# Fitting a helical minibinder to a nonpolar patch on CheW

The target, the CheW protein from Desulfurobacteriaceae, posed a problem of shape and solvation. Its site was rich in prolines, valines and isoleucines, mixed with lysines and exposed loop backbone. A binder had to cover the nonpolar surface while leaving those polar groups in contact with water or another suitable partner.

Target sequence: MNEKINEEMNIVGVEDLIGEIKEKEIQVIAFRLKDELVSVPIEQVVEITNNRDITPVPKAPSYVIGVMNLRGKIVPVINLKEHLGIKDEIPEDVYTKNKIVIVETPKGEVGIIVDEIVGSIKFLEGDVLPEPIGTIGIDVKYISGVVQLEGELLIILNIESIFNQEV

Starting minibinder: SNEEEKKYLELMIKMAEQVNEKYREEIIERLKEIKETPDGDKEKKIKLLKELKEYLDKANKEDPSSFLLYLIRISIAEQLKEQLQ

All structures here, and every gain, loss or tie in binding, were computational estimates, not measurements. The starting design met the target mainly through helices 1 and 4. Each step was built on the best design so far, the incumbent, and compared with it.

## Helix 4 beside the target's Pro58 and Lys59

Introducing S75V gave no appreciable shift in predicted binding. The binder's Ser75, in helix 4, had hydrogen-bonded to the backbone of target Pro58. Valine has no hydroxyl to do this, and it only grazed target Val57, Pro58 and Ala60, while binder Met15 lost its contact with target Val57. The added nonpolar surface may have offset these losses. The incumbent kept its serine.

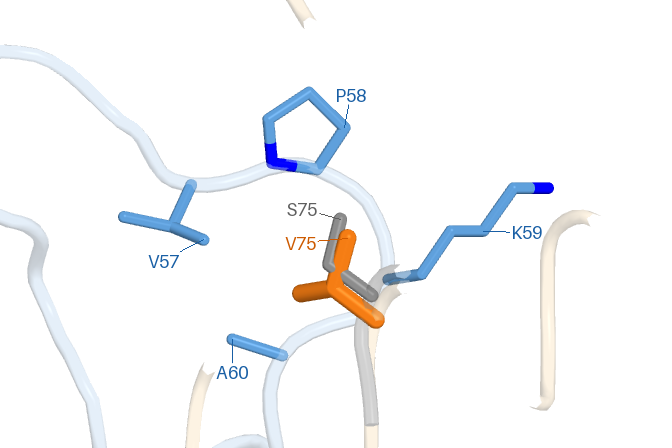
S75V beside target Val57, Pro58, Lys59 and Ala60, with the old side chain in gray, the new one in orange and target residues in blue. Throughout, dashed lines are the polar contacts of just the one model drawn; the discussion ignores those that don't recur across predictions.

In the computational screen, E78W was predicted to weaken binding. One turn further along the helix, the binder's Glu78 had rested against target Lys59, and tryptophan did the same. The large ring found no additional partner and removed a negative charge near the lysine, probably a poor exchange. Glu78 stayed.

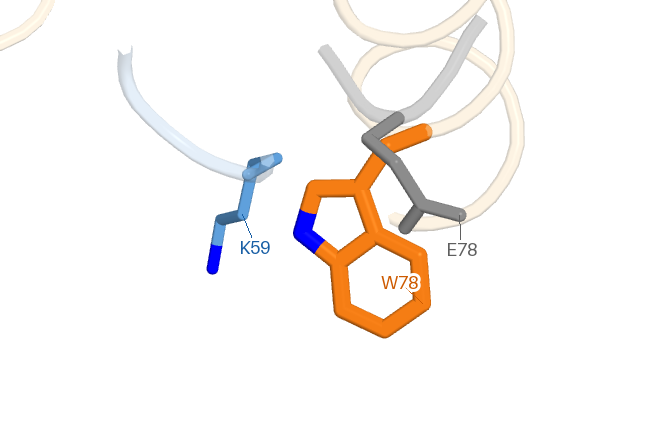
E78W next to target Lys59.

## The target's strands and their nonpolar surroundings

Once Q18R was made, the modelled binder gripped the target more loosely than the incumbent did. Gln18, in binder helix 1, had hydrogen-bonded to the backbone of target Gly72 and lain against target Lys73 and Ile74. Arginine kept the hydrogen bond and the isoleucine contact but lost Lys73. A positive charge may have been unwelcome beside that lysine, and the glutamine was retained.

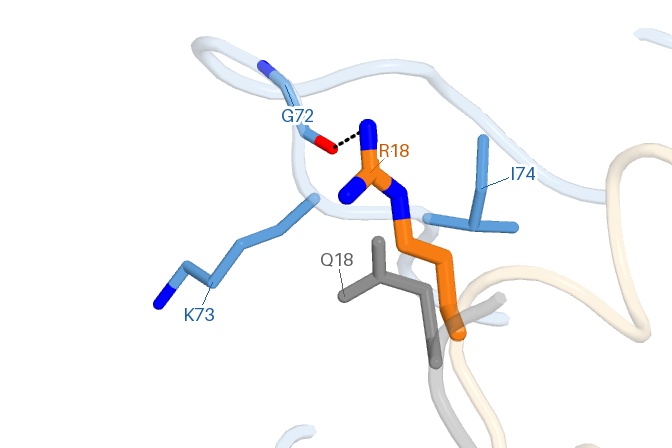
Q18R with target Gly72, Lys73 and Ile74.

The computed effect of F67D on binding was severely detrimental. The ring of Phe67, in binder helix 4, had nestled among target Tyr63, Pro76, Ile78 and Val110. With aspartate, no reliable bound arrangement emerged. A small carboxylate is costly to strip of water and would leave much of this hydrophobic space empty, which probably explained why the substitution was dropped.

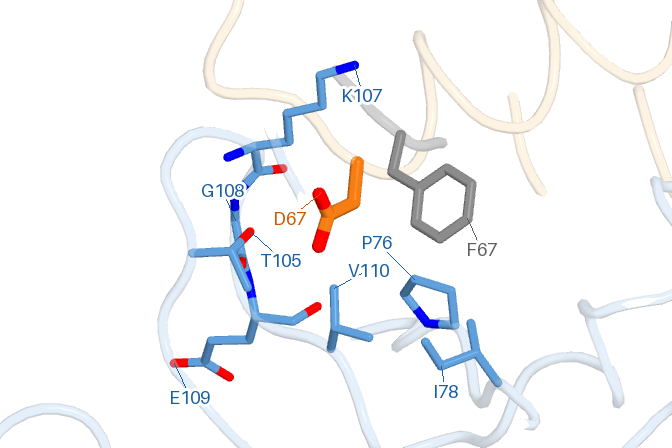
F67D amid target residues including Pro76, Ile78, Lys107 and Val110.

Introducing Y70R brought a decline in predicted binding. The binder's Tyr70, a turn beyond Phe67, had covered target Pro61, whereas arginine formed a hydrogen bond with target Tyr63. That bond apparently did not repay the exchange of a nonpolar contact for a charged group, so the incumbent stood.

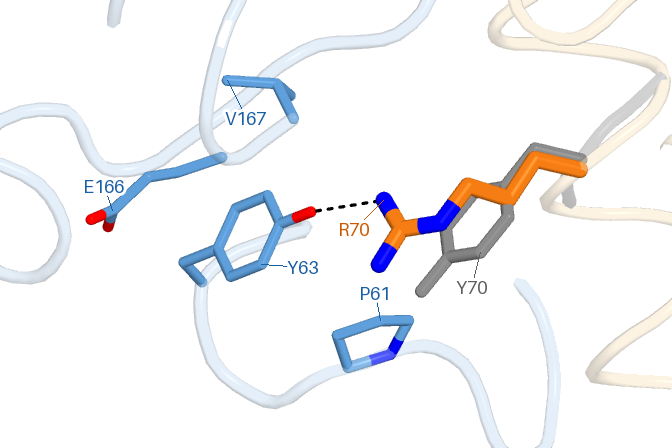
Y70R near target Pro61, Tyr63, Glu166 and Val167.

The screen predicted that L68F would weaken binding. Leu68, in binder helix 4, had sat against target Ile74 and Pro76. Phenylalanine reached the same residues, but binder Gln18 lost its hydrogen bond to target Gly72. The larger ring may have nudged the neighboring helix out of place, and it was not adopted.

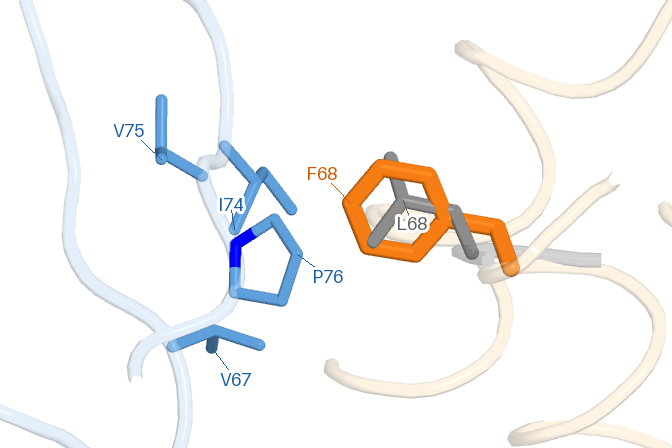
L68F beside target Ile74 and Pro76.

## Along the face of helix 4

Once Y70M, E78Q and Q79H were made together, the binder was expected to hold the target more tightly than the incumbent did. Met70 gave up the tyrosine's contact with target Pro61 and only brushed target Tyr63 and Val167. Gln78 lay against target Lys59 as the glutamate had, and His79 joined it there, where Gln79 had made no lasting contact. Binder Phe67 also reached target Phe163.

Fuller enclosure of the lysine or better seating of the phenylalanine could have helped, but no single substitution could be credited. All three were carried into the new incumbent.

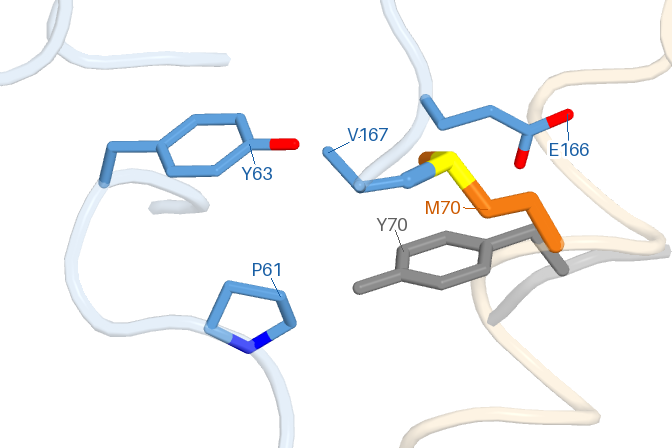
Y70M near target Pro61, Tyr63, Glu166 and Val167.

The predicted effect of L68A was sharply detrimental. Alanine removed most of the side chain with which the binder had met target Ile74 and Pro76, and the complex could no longer be modelled with confidence. Together with the phenylalanine result, this suggested a space suited to leucine's size, where too little bulk cost more than too much. Leu68 remained.

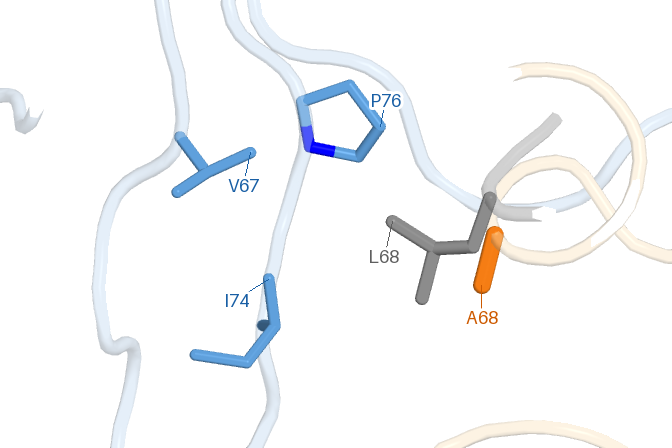
L68A with target Val67, Ile74 and Pro76.

Introducing L71Y produced a steep decline in computed binding. In the incumbent, the binder's Leu71 had leaned on target Val64. Tyrosine kept that contact, added target Pro76 and Val167, and hydrogen-bonded to the Val167 backbone. However, binder Phe67 lost target Val64, and binder Pro64 lost its backbone hydrogen bond to target Lys107. The ring seemed to win its own contacts by displacing its neighbors, and it was discarded.

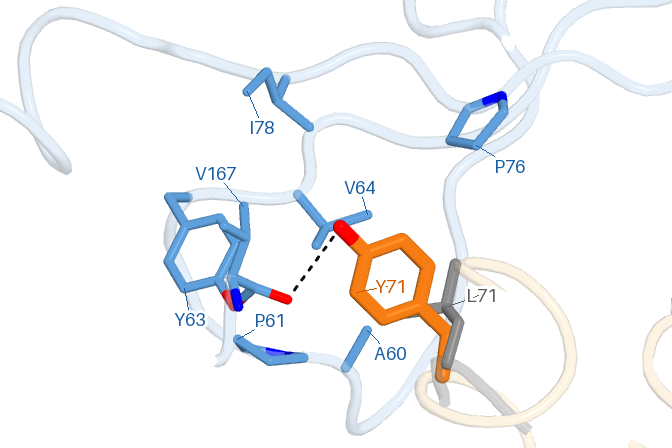
L71Y among target residues including Val64, Pro76 and Val167.

In the screen, I74V was predicted to strengthen binding. The binder's Ile74 had touched target Pro61, and valine, shorter by one carbon, did so too. Both are nonpolar, branched side chains suited to a proline ring, and the contacts did not explain the gain. Val74 became part of the incumbent.

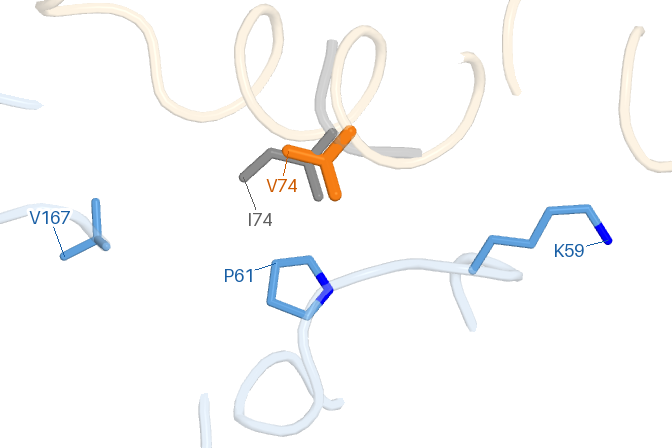
I74V with target Lys59, Pro61 and Val167.

## Where helices 1 and 4 met the target

Once Y8L was made, the modelled grip was far looser than the incumbent's. Tyr8, in binder helix 1, had rested on target Pro58 and Lys59. Leucine still reached both, but binder His79 lost touch with that lysine. A flat aromatic ring can stack on proline and support a lysine chain, perhaps in a way leucine could not copy. Tyr8 was kept.

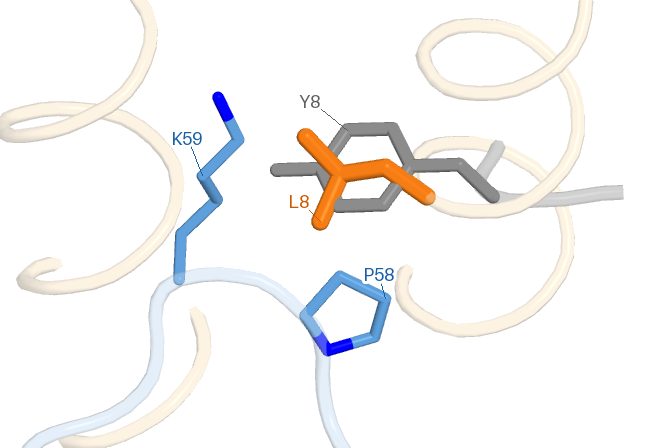
Y8L against target Pro58 and Lys59.

The effect of F67I on predicted binding was strongly detrimental. By this step, the binder's Phe67 contacted target Tyr63, Val64, Pro76, Ile78, Lys107, Val110 and Phe163, of which isoleucine retained only Pro76 and Phe163. Binder Met70 and Leu71 picked up target Pro61 and Ala60, respectively, but the Gln18 and Pro64 hydrogen bonds to target Gly72 and Lys107 disappeared, as did the binder's Tyr8 contact with target Lys59. Hydrophobicity alone seemed insufficient without the ring's breadth, and phenylalanine stayed.

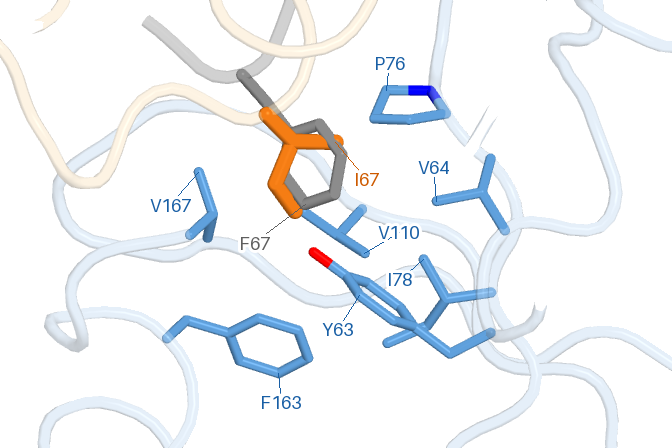
F67I among target Tyr63, Val64, Pro76, Ile78, Val110 and Phe163.

Introducing L11D, F67L and M70E together gave a large drop in predicted binding. In binder helix 1, Leu11 had covered target Thr55 and Val57, whereas aspartate merely skimmed target Pro58. Leu67 kept target Pro76 and Val110 and made a backbone hydrogen bond with target Lys107. Glu70 traded target Val167 for a salt bridge with that same lysine. Meanwhile, binder Gln18 lost target Lys73 and its hydrogen bonds to the backbone of target Gly72 and Ile74.

The new polar bonds apparently could not make up for these losses, although the blame could not be divided among the substitutions. None was kept.

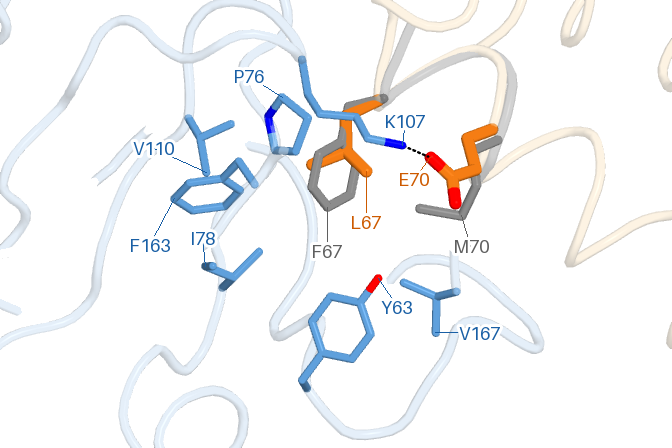
F67L and M70E near target residues including Pro76, Lys107, Val110 and Val167.

## Around the target loop from Thr55 to Pro61

The screen predicted that Y8I would greatly weaken binding. Unlike the binder's tyrosine, isoleucine touched target Pro58 without reaching Lys59. Binder Met70 gained target Pro61, but binder Leu11 lost target Thr55 and Val57, and binder Met15 lost Val57 as well. These changes suggested that the ring had helped seat helix 1 along the loop. The incumbent was unchanged.

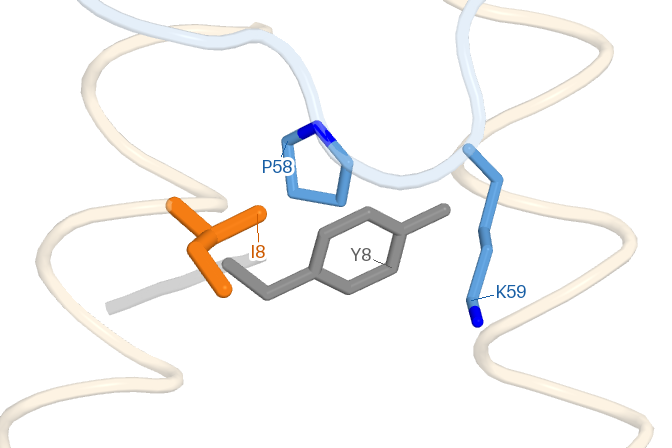
Y8I beside target Pro58 and Lys59.

Once M15I was made, the binder was predicted to grip more tightly than the incumbent. Met15, in binder helix 1, had pressed on target Val57, while isoleucine only lightly touched target Val57, Val67 and Ile74. In helix 4, binder Leu71 gained target Val57 and Ala60, and Glu82 settled against target Lys59, though Leu68 lost target Ile74. The shorter side chain may have let helix 4 sit closer to the loop. This design became the incumbent.

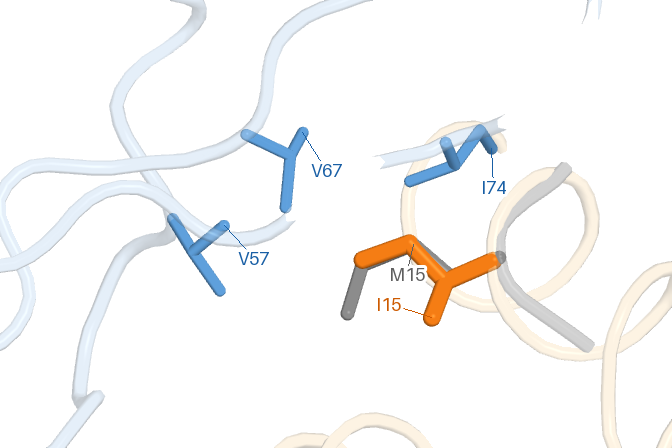
M15I with target Val57, Val67 and Ile74.

The computed effect of Y8R was heavily detrimental. Replacing the binder's ring on target Pro58 and Lys59 with arginine left no trustworthy model of the complex. Charge repulsion from the lysine may have contributed, but the feature shared with the leucine and isoleucine variants was the missing aromatic ring. Tyrosine stayed.

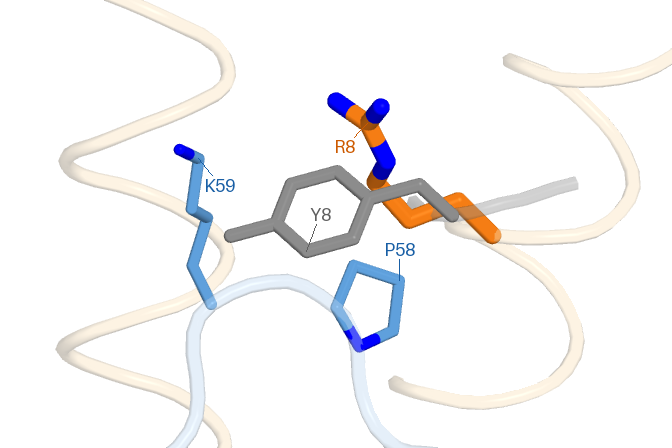
Y8R near target Pro58 and Lys59.

Introducing S75V into this incumbent brought a decline in predicted binding. The binder's Ser75 had both hydrogen-bonded to the backbone of target Pro58 and touched target Lys59. Valine contacted target Lys59 and Ala60 but gave up the hydrogen bond. Binder Ile15 gained firmer contact with target Ile74, while binder Glu82 lost its packing on target Lys59. The same substitution had been neutral in the starting design, so the remodelled surroundings had perhaps left less room for valine. Serine was retained.

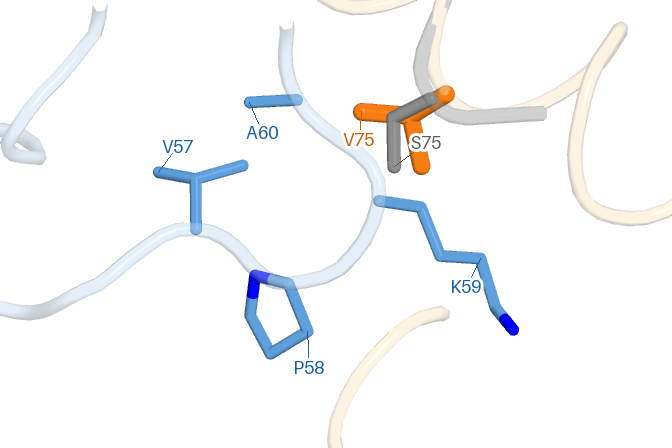
S75V with target Val57, Pro58, Lys59 and Ala60.

## What the CheW surface asked of a binder

The best design carried M15I, Y70M, I74V, E78Q and Q79H. It was predicted to bind far better than the starting design, with a confidently modelled interface.

Final sequence: SNEEEKKYLELMIKIAEQVNEKYREEIIERLKEIKETPDGDKEKKIKLLKELKEYLDKANKEDPSSFLLMLIRVSIAQHLKEQLQ

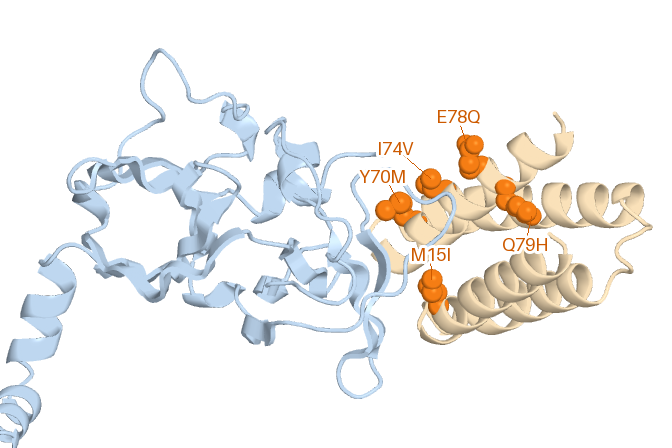
The final complex, with the target in pale blue, the binder in pale orange and side chains differing from the start as orange spheres.

The predictions favored aromatic anchors on the binder: Phe67 in the hollow around target Pro76, Ile78 and Val110, and Tyr8 over target Pro58 and Lys59. Between them, they favored moderately sized aliphatic side chains, with Leu68 on target Pro76, Leu71 on target Val57, Ala60 and Val64, Val74 on target Pro61, and isoleucine at binder position 15. Binder Leu11 covered target Thr55 and Val57, though it was never varied alone.

The preferred polar contacts used neutral groups against the target's backbone, with binder Gln18 at Gly72 and Ile74, Ser75 at Pro58, and the Pro64 backbone at Lys107. Binder Gln78, His79 and the salt-bridging Glu82 surrounded target Lys59, although Gln78 and His79 were supported only in combination with Met70.

The predictions argued against replacing either anchor with an aliphatic or charged residue, shrinking position 68 to alanine, forcing large rings into positions 68, 71 or 78, and placing arginine at 18 or 70. They favored side chains that fitted their own space while preserving their neighbors' contacts.